Nanobody variants against an SIS domain protein

A phenylalanine in the tail of the target chain marks this binding site, which it shares with two loop prolines, a glutamate and several helical leucines. The target is an SIS domain-containing protein from Alteromonadaceae, and the binder is a 119-residue nanobody, followed here through a ranked series of variants. All structures are predicted, and all effects on binding are computed from the modelled interfaces rather than measured.

Target sequence: MQELIKQSFTESIHTKIAALDVLAPIIETAAMTMLNALLAEKKIICCGESFSHPISLILANALNYKLEHERPGLPAITLCPDPMLSSMLSDEDQATQQFAIQLRAIAQAGDVLVIISSHPNSPTALRTIEAALSKDMLVVALTGSDGGEIAGLLGPNDVEIRVPSDIPIRINEVHQLVTHSICDAIEKTLFPGM

Starting design: QWQLVESGGGLVQAGGSLRLSCTASGFTVSDFSMGWYRQTAGNEREWVAFIWRGGSTHYADSVKGRFTISRDNAKNTVYLQMNSLKPEDTAVYYCAATSVMYGGIYQYWGQGTPVTVSS

Modelled complex:
């Protein structure tokens, strides 16, 4: 049993080491994209399905309230699964539209979608990104593996943070670190406490 | 040359009022988010008030209801109206401007203006 646990830690450590130098400048670009939107009084719309959903909640809450230091709340919301909407969409064979529908209703041009997806080619993630682009949003996509079809949707002003792993739970562990890193950078820039 | 210059500090009795001014030169205050910060000797600088480019305002809990941040675009100036002053408000007050442009973060600080509140 201990060997399985140690192997999980070793995999997580190796994934973070592999990501460090490759992702650091890309994470900076994502933070600057989000900071520019916030300075323009736009909002951050956070999204993730399955095990990525809690990470999207953490991101929005860290922006709304704080990561570590007292400061004004920053405008962020999470697209949440809704049981009524999910049921209605399933009856129409449209389950992949659940976040796209919410996004089309609330998004404005210049808002930033932060979408967290640990699975290549997620149909729900693709529909959500397509909706964001149709609303003239910028997209920050936290991905993994080869980026799949998500990578093909992104334009030159969008950001893809692609974790170098094929293991979804190892990818999500890096995604959590990325969200904390972005929030810390934004906080320290807008509200320096020294 | 991009500058922020604070003025209006001084000595005031508890319960009194002061208005601080922060005038920008070399850039337009409406293009930046603007904030007031304060620092006492031996402590970290703390946030006091913040105004977004679009005019939305926010305040630290310690000053809420007593302090008001405002902006006059014609004078290129941001104000901090400080009412019902307490000895705990004694500090050096700084203004700062923050924007993201040209792929970089631009942050400008004033020199600070001291405020002393006597009991």
């Amino acid at each position: 049993m201990q060997e399985l646990i140690k192997q999980s830690f070793t995999e997580s450590i190796h994934t973070k080491i592999a990501a460090l130098d490759v992702l650091a400048p890309i994470i900076e670009t994502a933070a600057m994209t989000m900071l520019n939107a916030l300075l323009a009084e736009k909002k951050i719309i956070c999204c993730g399905e399955s095990f990525s959903h809690p990470i999207s909640l953490i991101l929005a809450n860290a922006l709304n309230y704080k990561l570590e230091h007292e400061r004004p709340g920053l405008p962020a919301i999470t697209l949440c699964p809704d049981p009524m909407l999910s049921s209605m969409l399933s009856d129409e064979d449209q389950a992949t539209q659940q976040f796209a529908i919410q996004l089309r209703a609330i998004a404005q041009a210049g808002d930033v979608l932060v979408i967290i997806s640990s699975h290549p080619n997620s149909p729900t993630a693709l529909r959500t990104i397509e909706a964001a682009l149709s609303k003239d949003m910028l997209v920050v996509a936290l991905t993994g593996s080869d980026g799949g079809e998500i990578a093909g949707l992104l334009g030159p002003n969008d950001v893809e943070i692609r974790v170098p792993s094929d293991i979804p739970i190892r990818i999500n562990e890096v995604h959590q670190l990325v969200t904390h890193s972005i929030c810390d950078a934004i906080e320290k820039t807008l509200f320096p406490g020294m | 040359q991009w500058q922020l210059v604070e003025s209006g500090g001084g000595l005031v009795q508890a319960g009194g009022s002061l208005r601080l001014s922060c005038t920008a030169s070399g850039f337009t205050v409406s293009d930046f988010s603007m904030g007031w910060y304060r620092q006492t000797a031996g402590n970290e600088r703390e946030w006091v008030a913040f105004i977004w480019r679009g005019g939305s305002t926010h305040y630290a809990d310690s000053v809420k209801g007593r302090f008001t941040i405002s902006r006059d675009n014609a004078k290129n100036t941001v104000y901090l109206q400080m009412n019902s002053l307490k000895p705990e408000d004694t500090a050096v007050y700084y203004c700062a401007a923050t924007s993201v442009m040209y792929g970089g973060i631009y942050q400008y600080w004033g020199q600070g203006t001291p405020v002393t509140v006597s009991s």

Numbering runs sequentially along each chain and follows no antibody scheme. In the starting model, the binder's Trp47 and Phe50 lie against that phenylalanine, target Phe191. In the binder's CDR2 loop, Trp52 covers target Leu38, Leu39, Glu41 and Leu74, and the Gly54 backbone hydrogen bonds to Glu41. In CDR3, Val100 and Ile105 rest on the target's helices, while Gln107 hydrogen bonds to the backbone of target Thr189. A script chooses the mutations, applying them at each step to the best design so far.

Step 1, p.Ser33Leu + p.Gly104Glu, is predicted to bind far better than the start. In CDR1, Ser33 only grazes target Leu39, whereas Leu33 packs against both Leu39 and Leu190. Position 104 in CDR3 stays at the fringe of target Met32. Among other shifts, binder Tyr37 loses its hydrogen bond to the target's Leu190 backbone and meets Gly193. Burying a leucine between two others is a plausible source of the gain, though the mutations are not tested separately. Both are carried forward.

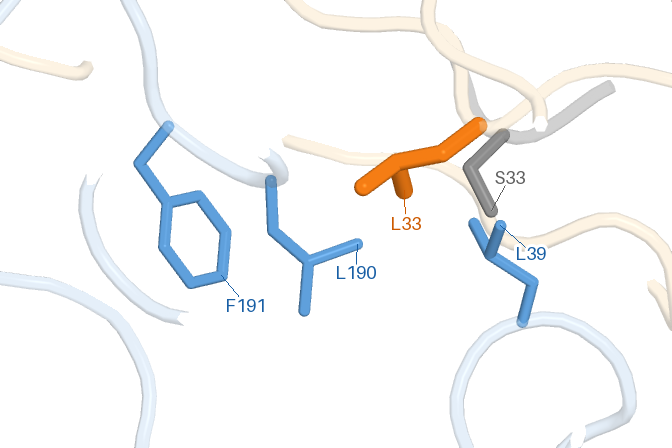
The p.Ser33Leu site, with the old side chain in gray, the new one in orange, and target Leu39, Leu190 and Phe191 in blue. Here and below, any dashes link polar atoms that lie close in one sampled model; the text counts only contacts that most of the models share.

In step 2, p.Trp52Met, predicted affinity falls. The tryptophan spans target Leu39, Glu41, Leu74 and Phe191, but methionine reaches only the first two. A slim, flexible chain probably cannot bridge these separate stretches of the target as a broad indole ring does. Trp52 stays.

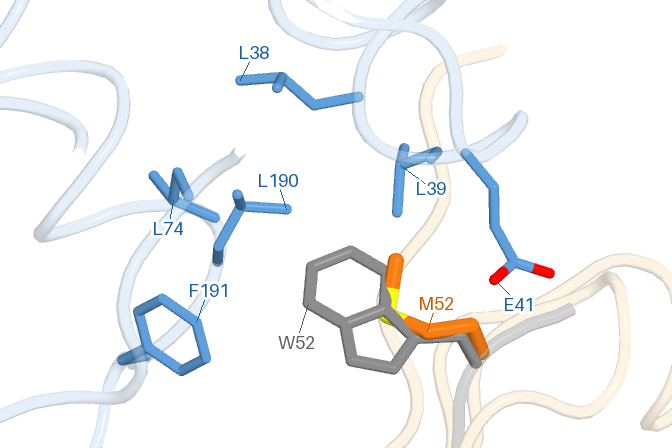
The p.Trp52Met site with target Leu39, Glu41, Leu74 and Phe191.

Step 3, p.Ile105Tyr, is strongly disfavored by the calculation. Ile105 sits against target Met32 and Thr189, and with tyrosine there the binder cannot be placed reliably. The ring may be too bulky for that space, but there are no trustworthy new contacts to confirm it. Isoleucine is retained.

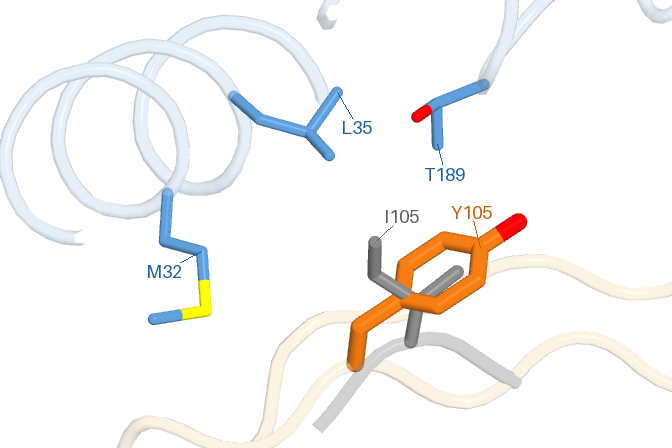
The p.Ile105Tyr site with target Met32, Leu35 and Thr189.

Step 4, p.Gly55Asp + p.Glu104Arg, leaves predicted binding about the same. Before and after, position 55 in CDR2 hardly reaches target Glu41, and position 104 hardly reaches target Met32. Even a charge reversal seems to matter little this far toward the edge of the interface. Neither mutation is kept.

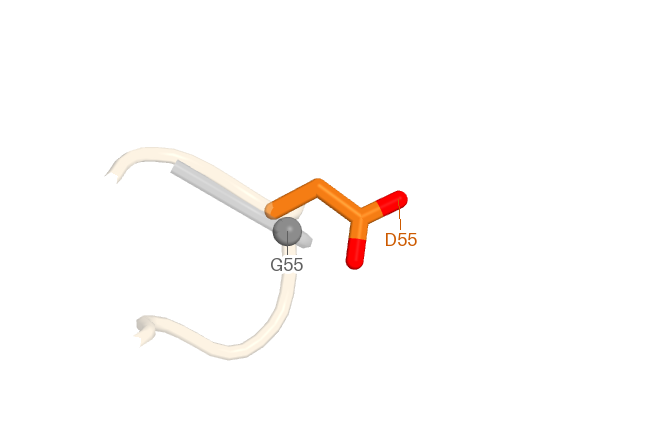
The p.Gly55Asp site, with no target residue near enough to draw.

Step 5, p.Gly54Pro, is predicted to destabilize the complex greatly. Proline touches target Ala40 and Glu41, but the glycine's backbone hydrogen bond to Glu41 is gone. Proline has no amide hydrogen to donate and cannot adopt many of glycine's backbone angles, and either limitation could outweigh the added packing. Gly54 remains.

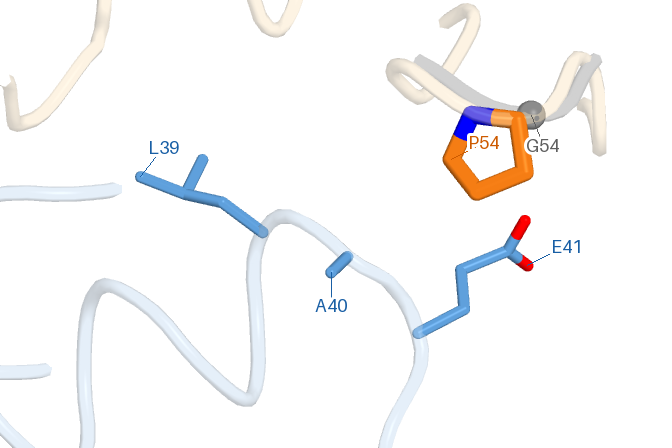
The p.Gly54Pro site beside target Leu39, Ala40 and Glu41.

With p.Gly55Leu in step 6, predicted affinity is essentially unchanged. Like glycine and aspartate, leucine merely brushes target Glu41, so its hydrophobic surface presumably has little to bury itself against. Adjacent glycines can thus differ sharply in what they tolerate. The best design so far is still that of step 1.

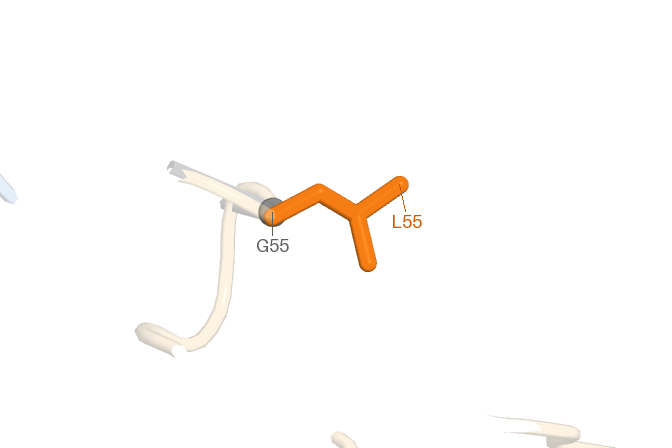
The p.Gly55Leu site, with no target residue within drawing range.

Step 7, p.Trp52Phe, is predicted to diminish binding. Phenylalanine keeps the contact with target Glu41 but gives up Leu39, Leu74 and Phe191, and binder Trp47 parts from target Met194. Taken with the methionine result, this suggests that the position needs tryptophan's reach as well as a hydrophobic or aromatic character. The mutation is dropped.

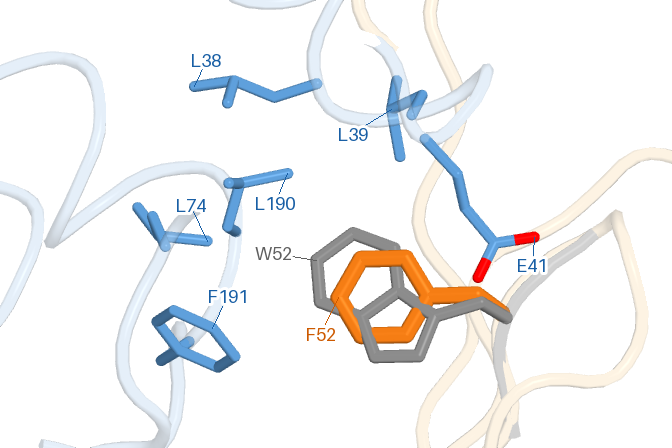
The p.Trp52Phe site with target Leu39, Glu41, Leu74 and Phe191.

The step 8 variant, p.Phe50Trp + p.Ile105Arg, is predicted to bind far worse. In CDR2, Trp50 still meets target Phe191 but trades Pro72 for Leu190, while binder Trp47 loses target Arg71 and Met194. Arg105 keeps the isoleucine's partners, target Met32 and Thr189. The larger ring may displace its neighbors, or a charge may sit poorly beside methionine, and the pair cannot tell us which. Both are discarded.

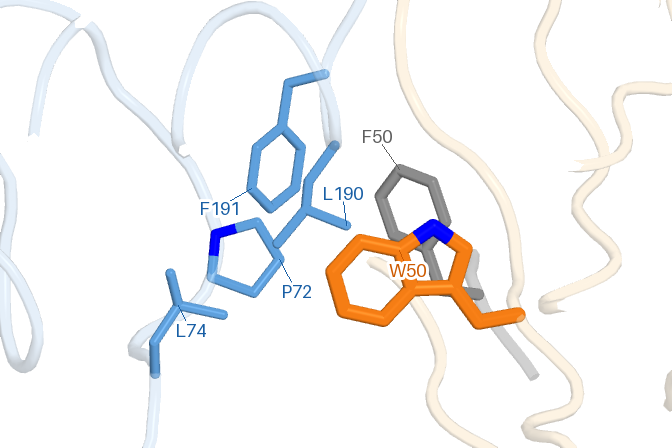
The p.Phe50Trp site with target Pro72, Leu74, Leu190 and Phe191.

In step 9, p.Leu33Trp + p.Gly54Arg, predicted affinity falls steeply. The parent has Leu33 between target Leu39 and Leu190, and Gly54 bonded to target Glu41, but the variant yields no dependable model of the complex. Crowding at 33 and backbone strain at 54 are both possible, and neither mutation is adopted.

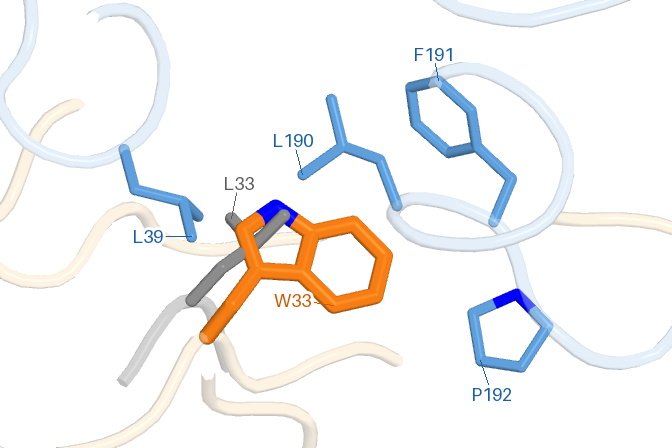
The p.Leu33Trp site with target Leu39, Leu190, Phe191 and Pro192.

Step 10, p.His58Asn, is predicted to boost binding. This CDR2 position rests on target Pro72 with either side chain, so the contacts do not explain the gain. The smaller amide may simply fit more easily against the target's loop. Asn58 joins Leu33 and Glu104 in the best design so far.

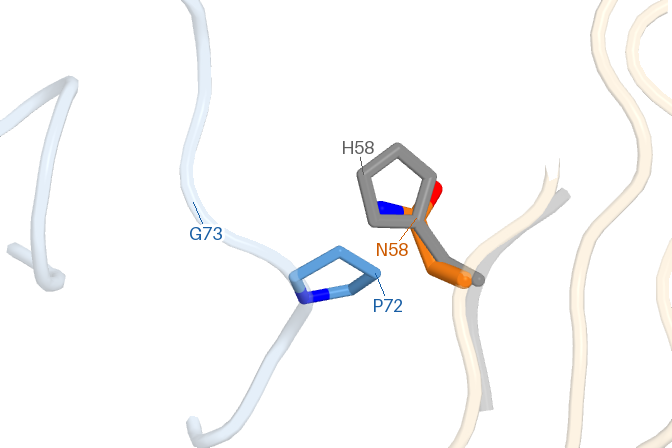
The p.His58Asn site beside target Pro72 and Gly73.

Step 11, p.Asn58Met, is heavily disfavored by the calculation. Methionine also touches target Pro72, but binder Leu33 loses target Leu190, and binder Tyr37 leaves target Phe191 and Gly193 while regaining its hydrogen bond to Leu190. The longer chain may nudge the binder out of register with the target's tail, a reminder to look beyond the mutated residue. Asn58 stays.

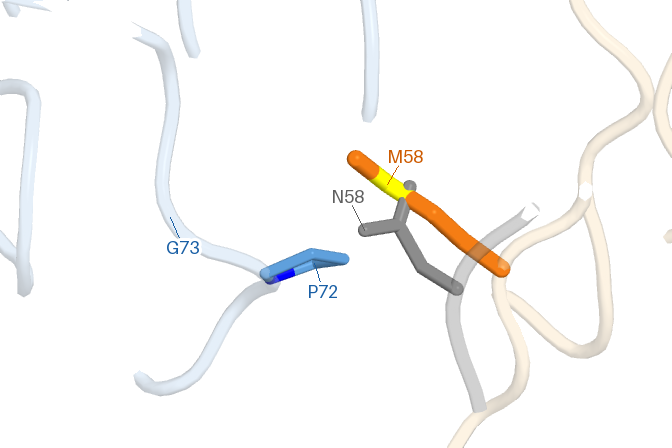
The p.Asn58Met site beside target Pro72 and Gly73.

Step 12, p.Ile105Pro + p.Gln107Asn, is predicted to destabilize the complex. Pro105 still meets target Met32 and Thr189, and Asn107 preserves both the bond to the Thr189 backbone and the contact with target Pro192. The visible loss is between binder Thr98 and target Thr189. A stiffer backbone or a shorter amide could alter how CDR3 sits, though that is only an inference. The pair is set aside.

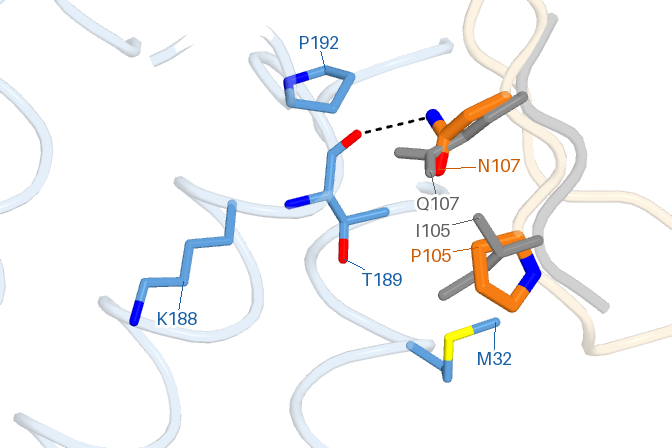
The p.Ile105Pro + p.Gln107Asn sites with target Met32, Lys188, Thr189 and Pro192.

With p.Gly103Val in step 13, the nanobody is predicted to bind far worse. Gly103 in CDR3 makes only glancing contact with target Met32, and the valine variant has no reliable placement, so contacts offer no explanation. The loop may need a turn that glycine permits and a branched residue resists. Glycine is kept.

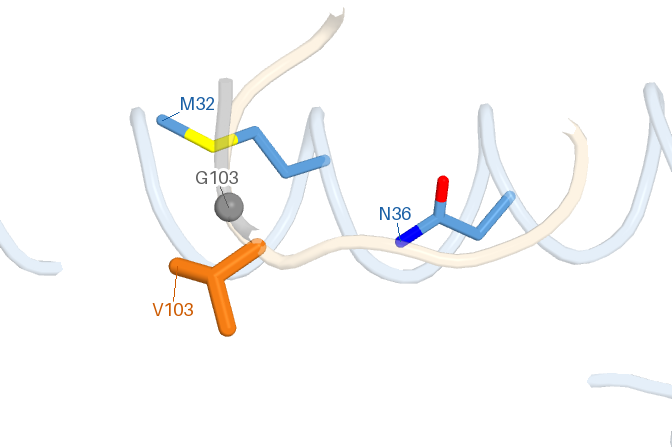
The p.Gly103Val site near target Met32 and Asn36.

Step 14, p.Leu33Tyr + p.Thr98Asp, is predicted to diminish binding sharply. It replaces the residues that lie against target Leu39 and Leu190 (Leu33) and target Thr189 (Thr98), and the resulting complex is too uncertain to interpret. An aromatic ring may overfill position 33, and burying an aspartate is generally costly, but neither effect is isolated. Neither mutation goes forward.

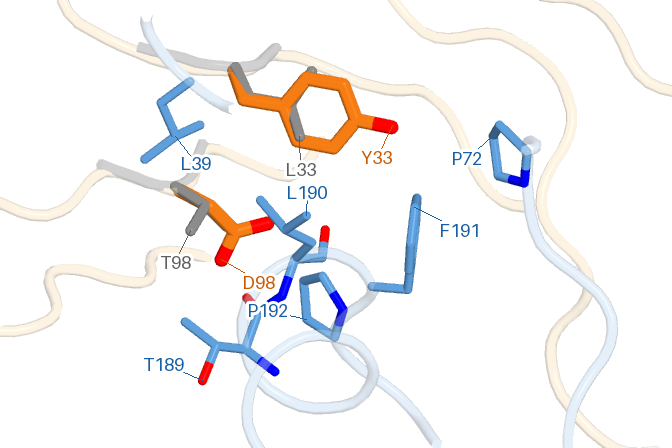
The p.Leu33Tyr + p.Thr98Asp sites with target Leu39, Thr189, Leu190 and Phe191.

In step 15, p.Phe50His + p.Asn58His, predicted affinity falls. His50 keeps target Phe191 and adds a hydrogen bond to the target's Leu190 backbone, but loses Pro72, which position 58 continues to touch. Binder Trp47 also exchanges target Arg71 and Met194 for Phe191. Since the mutation at 58 undoes step 10, it may account for some or all of the decline. Phe50 and Asn58 remain.

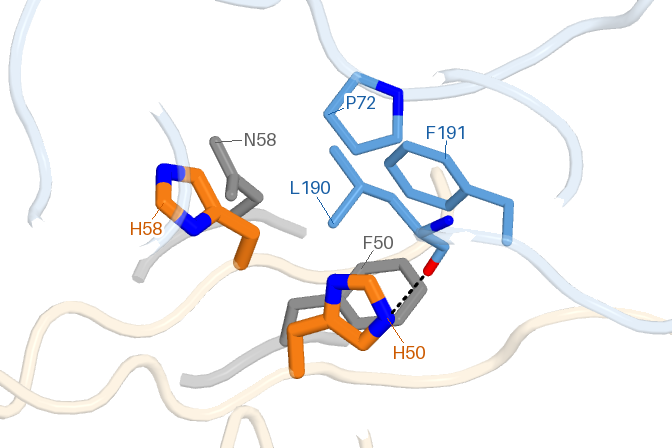
The p.Phe50His + p.Asn58His sites with target Pro72, Leu190 and Phe191.

Step 16, p.Arg53Ile + p.Gln107Trp, is predicted to destabilize the complex severely. Beforehand, Arg53 in CDR2 leans on target Leu39, while Gln107 bonds to the target's Thr189 backbone and touches Pro192. Afterward no credible arrangement emerges. Replacing the glutamine's amide with a large ring could disrupt that bond, although the isoleucine may also contribute. Both are rejected.

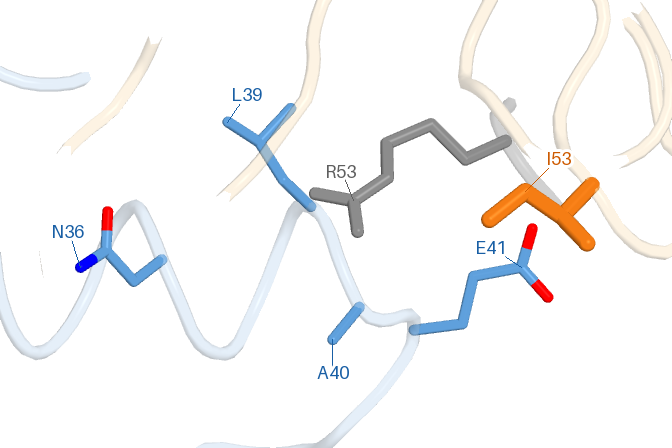
The p.Arg53Ile site with target Asn36, Leu39, Ala40 and Glu41.

Step 17, p.Arg53Pro, is favored by the calculation. Arginine packs against target Leu39, whereas proline only skims Leu39 and Glu41, so direct contact does not account for the improvement. Proline may hold CDR2 in a shape that presents Trp52 and Gly54 well. Its very different result at position 54 shows how local such backbone effects can be. Pro53 is carried forward.

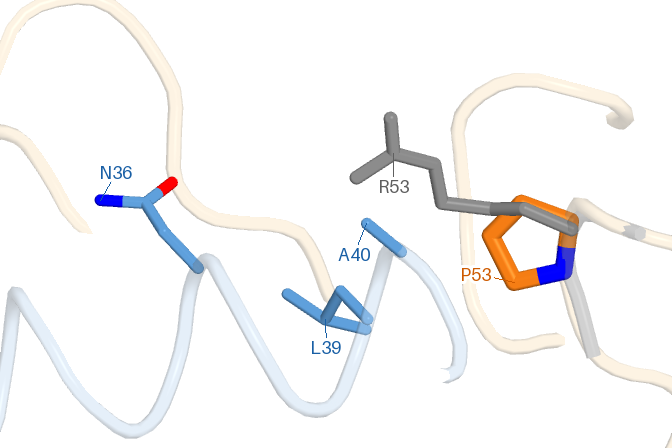
The p.Arg53Pro site with target Asn36, Leu39 and Ala40.

Step 18, p.Glu104Lys, makes no appreciable difference to predicted binding. Lysine, like glutamate, is scarcely in contact with target Met32. This agrees with the arginine in step 4 and suggests that the target is indifferent to the sign of the charge here. Glu104 stays.

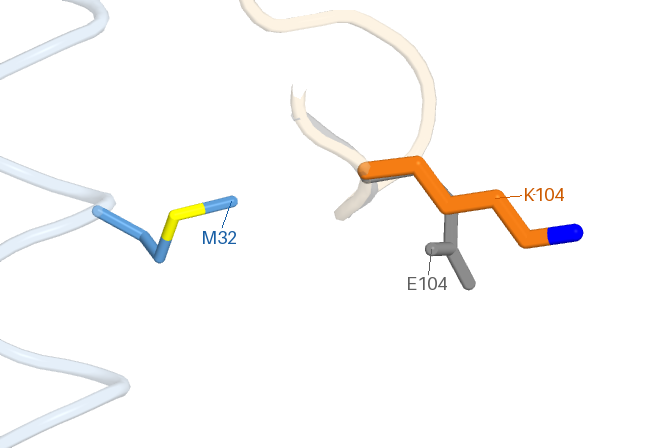
The p.Glu104Lys site near target Met32.

The best design overall is that of step 17, p.Ser33Leu + p.Arg53Pro + p.His58Asn + p.Gly104Glu. It is predicted to bind far better than the start, and its interface is modelled with confidence.

Final design: QWQLVESGGGLVQAGGSLRLSCTASGFTVSDFLMGWYRQTAGNEREWVAFIWPGGSTNYADSVKGRFTISRDNAKNTVYLQMNSLKPEDTAVYYCAATSVMYGEIYQYWGQGTPVTVSS

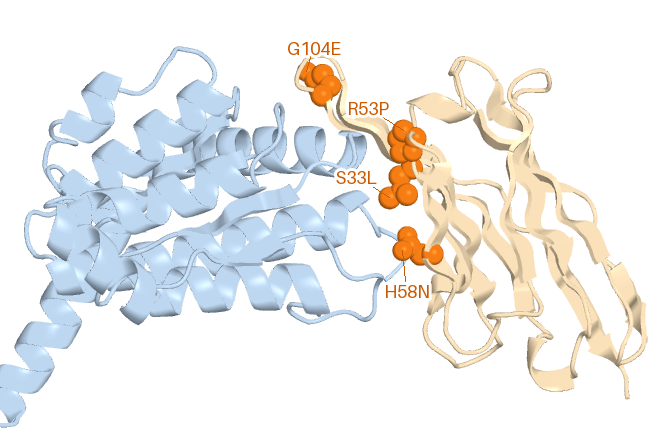
The whole final complex, with the target in pale blue, the binder in pale orange and the side chains that differ from the start as orange spheres.

Against this target, the predictions favor a closely fitted hydrophobic surface around target Phe191 and the nearby leucines. On the binder, that means tryptophan at 52 to span target Leu38, Leu39, Leu74 and Phe191, phenylalanine at 50 between target Pro72 and Phe191, and leucine at 33 against target Leu190. Binder Thr98, Val100 and Ile105 cover the target's helices with compact side chains. Framework residues Tyr37, Arg45, Trp47 and Trp109 line the target's tail, although they, like Val100, are never varied.

The favored polar contacts run from the binder's Gly54 backbone and Ser56 to target Glu41, and from binder Gln107 to the target's Thr189 backbone. The calculation also prefers a small amide at 58, proline at 53, and glycine at 54 and 103, while positions 55 and 104 tolerate quite different side chains.

The predictions argue against shrinking Trp52, and against proline at 54, methionine at 58, valine at 103 and tyrosine at 105. Large rings at 33 or 107, tryptophan at 50 and charges at 98 or 105 are suspect too, though they appear only in paired mutations. An extra hydrogen bond is no guarantee of a predicted gain: the one from binder Tyr37 to target Leu190 returns in several disfavored variants, each of which gives up packing elsewhere.